# Fitting a nanobody to a cyanobacterial antitoxin

How do you grip a surface where oily side chains sit among acidic ones? Burying the former usually helps, while burying the latter costs them their water. A largely helical site on an addiction module antitoxin from Cyanobacteriota poses this problem. All structures and binding outcomes here are computed, not measured.

Target: MRKYRTFDQVEEEYYREHPEEIDSFLTVIFEEYAKNNDTGALLSALRMISRVKGITATAEAAEISRKGLQKALSEQGNPLFENVSTILHAMGYQLVPQALAMDVKTKRT

Starting nanobody: QLQLVESGGGLVQAGGSMRLSCAASRNIGDDQVGWHRQAPGKQRELVAKIFLSLIIYADSVKGRFTISRDNTKNTVYLQMNSLKVEDTAVYYCAAKKYDSEESYWGQGTQVTVSS

A model of the two together, with the target as the first chain:
Amino acid sequence: MRKYRTFDQVEEEYYREHPEEIDSFLTVIFEEYAKNNDTGALLSALRMISRVKGITATAEAAEISRKGLQKALSEQGNPLFENVSTILHAMGYQLVPQALAMDVKTKRT
Amino acid sequence: QLQLVESGGGLVQAGGSMRLSCAASRNIGDDQVGWHRQAPGKQRELVAKIFLSLIIYADSVKGRFTISRDNTKNTVYLQMNSLKVEDTAVYYCAAKKYDSEESYWGQGTQVTVSS
């Protein structure tokens, strides 16, 4: 009897076959984080992408241990900002500030 | 914890259209929600996924299928147009909270496309 692929396995295989779509996925995740401060969602997305790119390769590029990477991105993780920045840099991304639009501060109902 | 119920499947002629529905027992607006399908003798494969503003389609269905969501009804839809015989499969709705390893599956709905 063959084992079915899990939801995560199918999704990870999709991004391995379409690595160009990782950029848009991460863009959406960070846009949502900017709205809701949901760290759990952010870490979950980074965890999935680290599995797509390879845990060992990502940890090596970030110059941290495999265990350190997995701990930082775990469900109970609370990584330092510099850890998130370093992991993103290892994946080929950087963090830059974006100014808030003036309309956000003046919105009234 | 989460129950998913698919509906809308059945028999349709090639070139026809059909809409599948996936009703959830709770709000799934922040979940990853996808349609998968399994044809006889084949592995279950991704058809479409919706997660927040992100929408993904398998290459084989791009331009023909549309996934959408109505959060007021806790329901996700799959509009299938220009159906082909090779689209014949059992279609499963699946959902997963973004920060969980656990996923939930419906029982599936048969779609049969005849030539």

Numbering is sequential along each chain, not by an antibody scheme, and residues are the nanobody's unless marked as the target's. Each mutant is compared with the template, the best design so far, and only improvements carry forward.

## G34E + S103N

Problem: Gly34 in CDR1 and Ser103 in CDR3 both graze target Phe7. How's binding affected by glutamate and asparagine, respectively?

Solution: Very negatively, the prediction says. No reliable pose emerges, so contacts cannot explain it. Glutamate may force charge against the target's ring, but either change could be responsible.

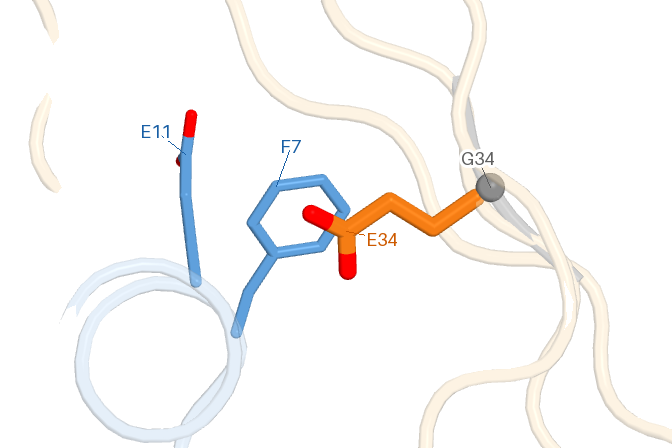
G34E laid onto the template's pose, with the old residue gray, the new orange, and target Phe7 and Glu11 blue. These views use one predicted model apiece and draw its polar contacts as dashes; the text goes by what most predictions agree on, which may be fewer bonds.

## Q32A + I56T

Problem: Gln32 in CDR1 touches target Phe7, and Ile56 in CDR2 rests on target Tyr14 and Tyr15. Gain, loss or no change from shrinking both?

Solution: No change predicted. Ala32 only brushes target Phe7, and Thr56 keeps just target Tyr14. Tyr98 gains contacts, including a hydrogen bond to target Glu11, which may compensate.

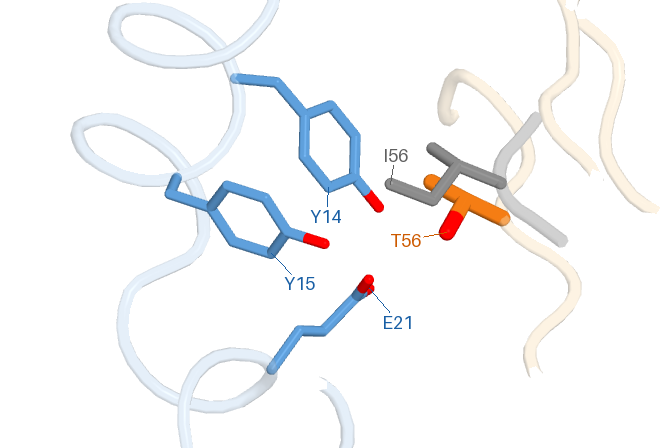
I56T with target Tyr14, Tyr15 and Glu21.

## L54M

Problem: Leu54 in CDR2 lies against target Phe25. Would methionine tighten or loosen the grip?

Solution: Loosen it, by prediction. The mutant cannot be placed with confidence. Perhaps branched leucine fits this oily patch better than a longer, floppier chain.

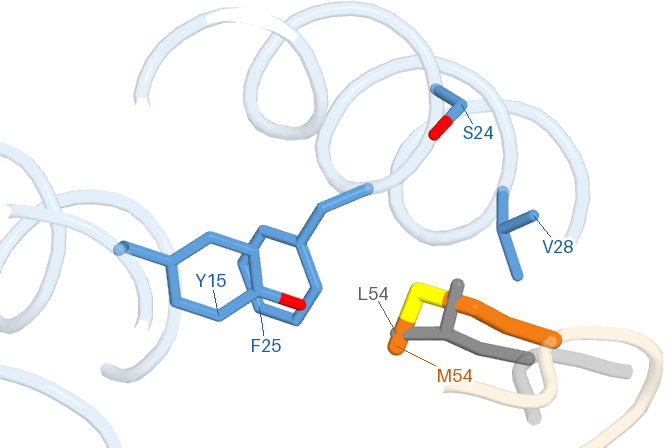
L54M with target Tyr15, Ser24, Phe25 and Val28.

## K49L + L52N

Problem: In CDR2, Lys49 forms a salt bridge with target Glu11, and Leu52 touches target Glu32. How's binding affected by leucine and asparagine there?

Solution: It isn't, really, as modelled. Leu49 meets target Phe7, Asn52 hydrogen-bonds to target Glu32, and Gln32 to target Glu11. These may offset the lost salt bridge.

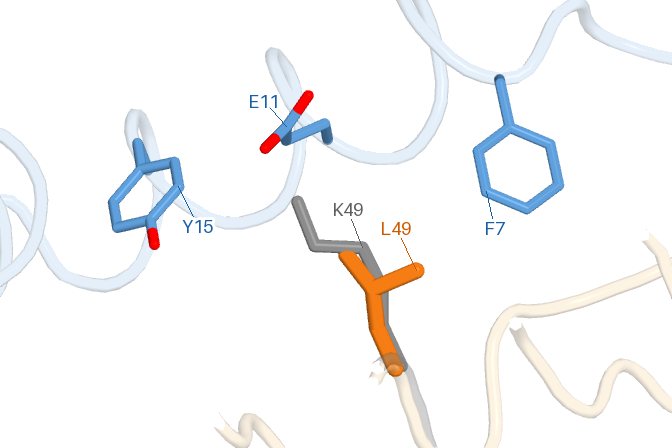
K49L with target Phe7, Glu11 and Tyr15.

## G34W + A94Y

Problem: Gly34 skims target Phe7, while Ala94 in CDR3 sits against it. Gain, loss or no change from two large aromatics?

Solution: A predicted loss, with no dependable pose. Crowding around the target's ring is plausible, though neither change is isolated.

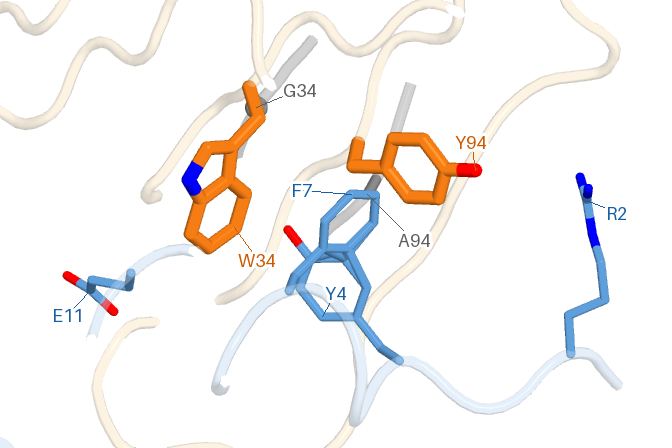
G34W + A94Y with target Arg2, Tyr4, Phe7 and Glu11.

## I56L + D99S

Problem: Ile56 contacts target Tyr14 and Tyr15, and Asp99 in CDR3 contacts target Gly40. Would leucine and serine tighten or loosen the grip?

Solution: Tighten it, the model says, and this becomes the template. Leu56 meets target Glu11 and Tyr14, Ser99 stays on target Gly40, and Tyr98 hydrogen-bonds to target Glu11. Removing a negative charge near target Asp38 may help, as may leucine's shape.

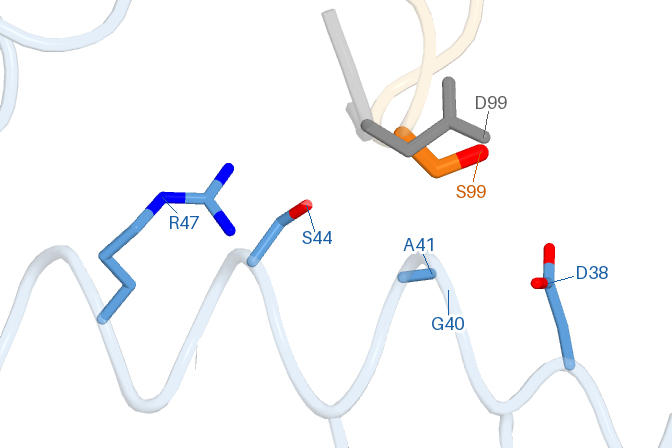
D99S with target Asp38, Gly40, Ala41, Ser44 and Arg47.

## Q32A + S103E

Problem: Gln32 leans on target Phe7, which Ser103 hardly reaches. How's binding affected by alanine and glutamate in their places?

Solution: Positively, by prediction, and both are kept. Ala32 still touches the ring, while Glu103 lies along target Thr6 and Phe7 and hydrogen-bonds to the latter's backbone. A carboxylate suits the exposed amides at a helix's start, a plausible reason, though the gain belongs to the pair.

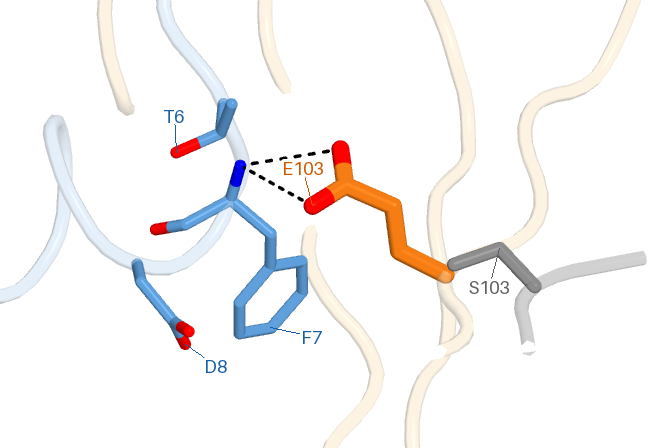
S103E with target Thr6, Phe7 and Asp8.

## S53T

Problem: Ser53 in CDR2 grazes target Val28. Gain, loss or no change from threonine?

Solution: No change expected. Thr53 stays just as peripheral, so its extra methyl probably buries little.

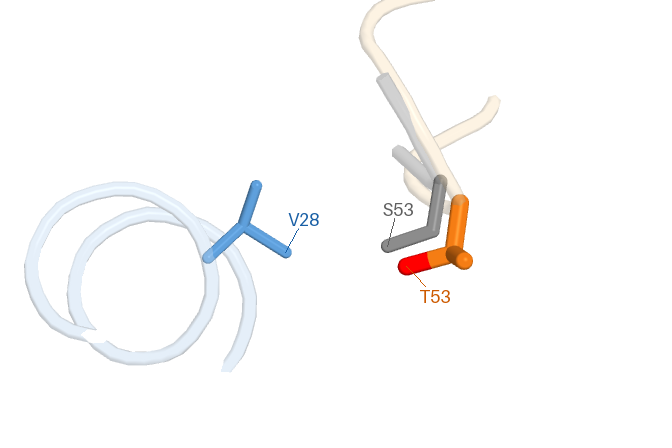
S53T with target Val28.

## F51V

Problem: Phe51 in CDR2 covers target Val28 and Ile29. Would valine tighten or loosen the grip?

Solution: Loosen it, as computed. Val51 loses both contacts and only brushes target Glu11 and Phe25. It seems too short to reach the patch.

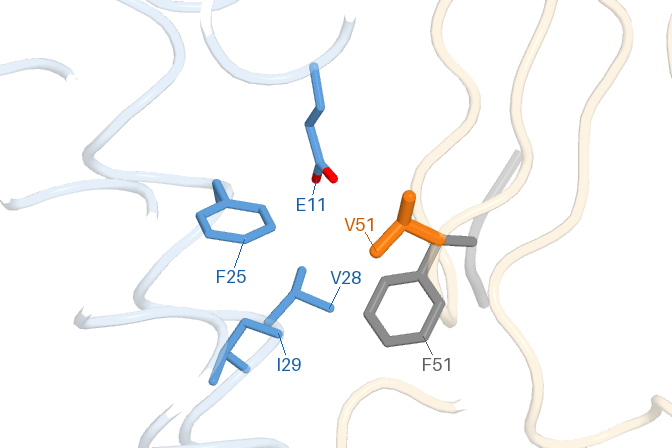
F51V with target Glu11, Phe25, Val28 and Ile29.

## L52Y

Problem: Leu52 touches target Val28 and Glu32. How's binding affected by tyrosine?

Solution: Positively, in the model, so it joins the template. Tyr52 rests on target Glu32 while Leu54 picks up target Val28. A broad ring with a polar tip may suit this boundary between oily and charged surface.

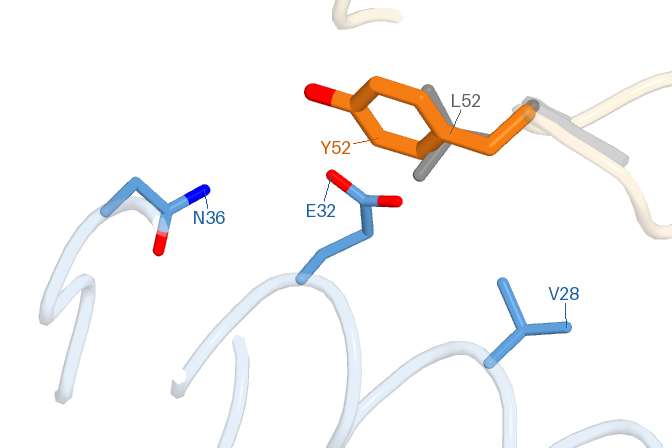
L52Y with target Val28, Glu32 and Asn36.

## F51Y

Problem: Phe51 sits on target Val28 and Ile29. Gain, loss or no change from adding a hydroxyl?

Solution: A predicted gain, also kept. Tyr51 preserves both contacts, while Glu101 gains a hydrogen bond to target Ser44 and eases away from target Glu75's like charge. The hydroxyl has no evident partner, so the benefit may be indirect.

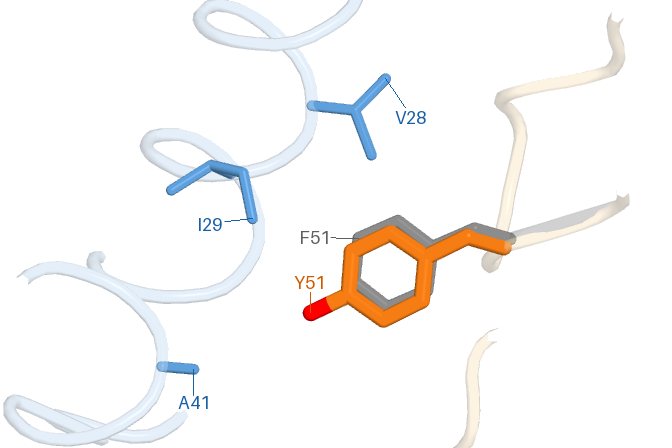
F51Y with target Val28, Ile29 and Ala41.

## Y51M + Y98F

Problem: Tyr51 covers target Val28 and Ile29. Tyr98 in CDR3 nestles among target Phe25, Ile29 and Ala41 and hydrogen-bonds to target Glu11. Would methionine and phenylalanine tighten or loosen the grip?

Solution: Loosen it greatly, the prediction says. Met51 shifts to target Phe25, and Phe98 keeps its oily neighbours but loses target Glu11. The missing ring, the missing hydrogen bond or both could matter.

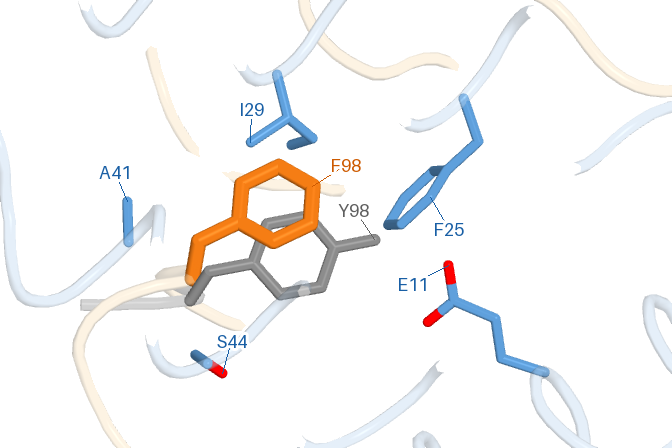
Y98F with target Glu11, Phe25, Ile29, Ala41 and Ser44.

## E103T

Problem: Glu103 touches target Thr6 and Phe7, bonding to the latter's backbone. How's binding affected by threonine?

Solution: Hardly at all, as computed. Thr103 keeps contact with target Phe7 without the hydrogen bond, suggesting that bond is dispensable.

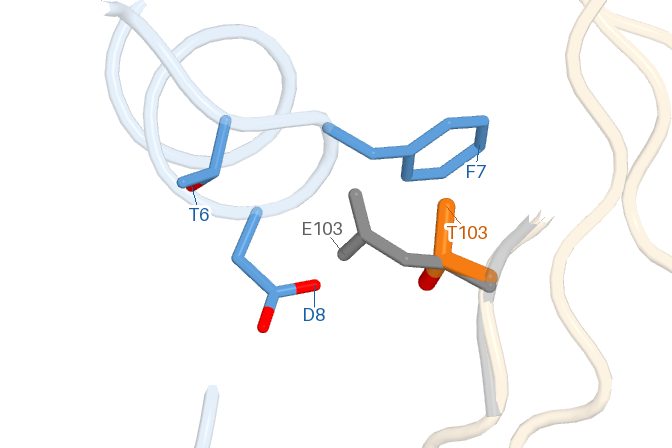
E103T with target Thr6, Phe7 and Asp8.

## A94Y + S100R

Problem: In CDR3, Ala94 meets target Phe7 and Ser100 skims target Glu75. Gain, loss or no change from tyrosine and arginine?

Solution: No change predicted. Tyr94 stays on target Phe7, and Arg100 forms no salt bridge. Tolerance of tyrosine here casts suspicion on G34W for the earlier loss, although the template differs.

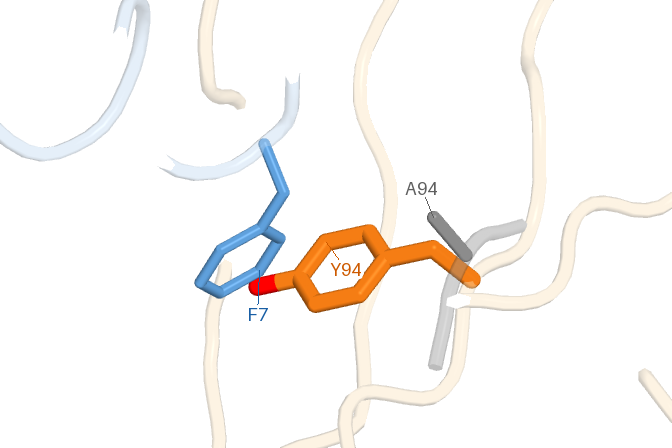
A94Y with target Phe7.

## K96F

Problem: Lys96 in CDR3 lies against target Phe7 and Asp8, forming a salt bridge with the latter. Would phenylalanine tighten or loosen the grip?

Solution: Neither, the model suggests. Phe96 touches both residues, and its broad ring may make up for the lost charge pair.

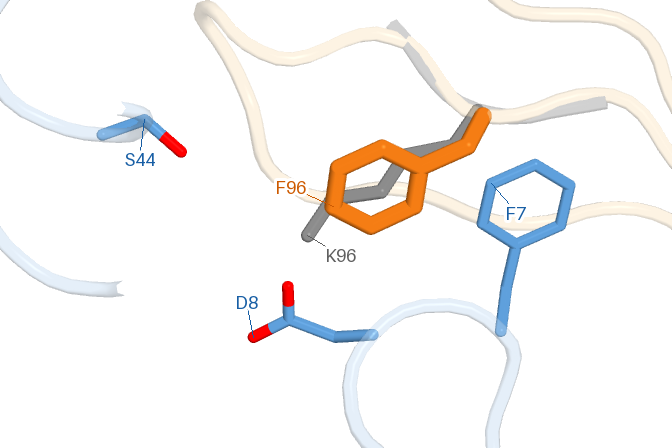
K96F with target Phe7, Asp8 and Ser44.

## Y52G + K96L

Problem: Tyr52 rests on target Glu32, and Lys96 spans target Phe7 and Asp8. How's binding affected by glycine and leucine?

Solution: Negatively, by prediction. Gly52 scarcely reaches target Glu32, and Leu96 keeps only target Phe7. Lost contact at either site could explain it.

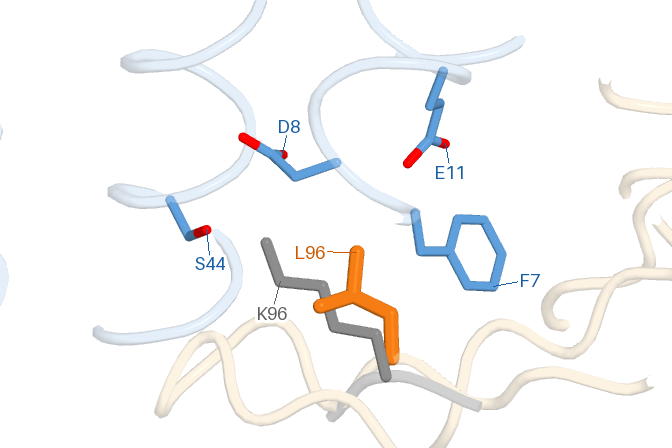
K96L with target Phe7, Asp8, Glu11 and Ser44.

## E103D

Problem: Glu103 lies along target Thr6 and Phe7. Gain, loss or no change from a shorter acid?

Solution: No change expected. Asp103 retains the contact and backbone hydrogen bond with target Phe7, so glutamate's extra reach seems unnecessary.

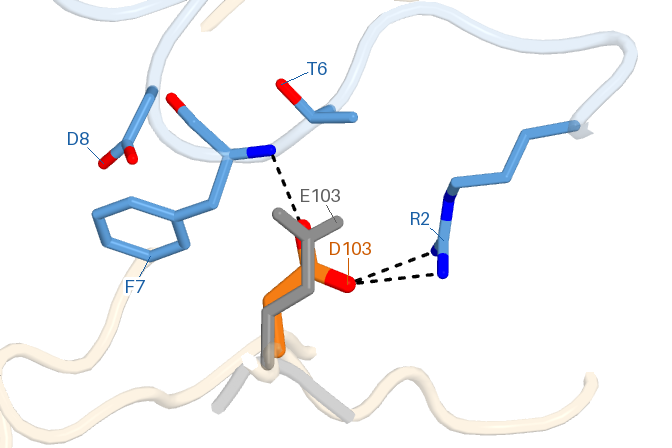
E103D with target Arg2, Thr6, Phe7 and Asp8.

## Q32A + F51Y + L52Y + I56L + D99S + S103E

The best design carries these six changes. It is predicted to bind far better than the start, with moderate confidence in its interface.

Final nanobody: QLQLVESGGGLVQAGGSMRLSCAASRNIGDDAVGWHRQAPGKQRELVAKIYYSLILYADSVKGRFTISRDNTKNTVYLQMNSLKVEDTAVYYCAAKKYSSEEEYWGQGTQVTVSS

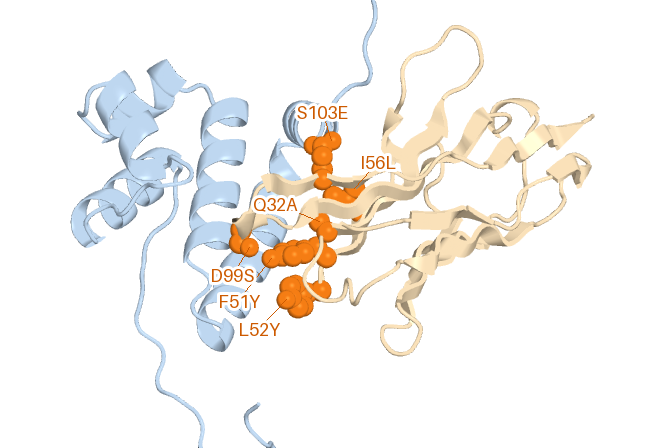
The final complex, with the target pale blue, the nanobody pale orange and changed side chains as orange spheres.

## What this target wants

The predictions favor covering two hydrophobic patches. Target Phe7 is surrounded by Ala32, His36, Lys49, Ala94, Lys96, Glu103 and Trp105. Target Phe25, Val28 and Ile29 are met by Tyr51, Leu54 and Tyr98. Position 51 does best with an aromatic, especially tyrosine, and 54 prefers leucine to methionine. Tyrosine is also favored at 52, as is Leu56 together with Ser99.

Individual polar contacts look more negotiable. Position 103 accepts glutamate, aspartate or threonine, and the salt bridges at 49 and 96 can each give way when other contacts remain.

The predictions argue against shrinking position 51. With less certainty, since these changes come in pairs, they also discourage putting bulk or charge at Gly34, stripping the side chain from 52 and removing Tyr98's hydroxyl.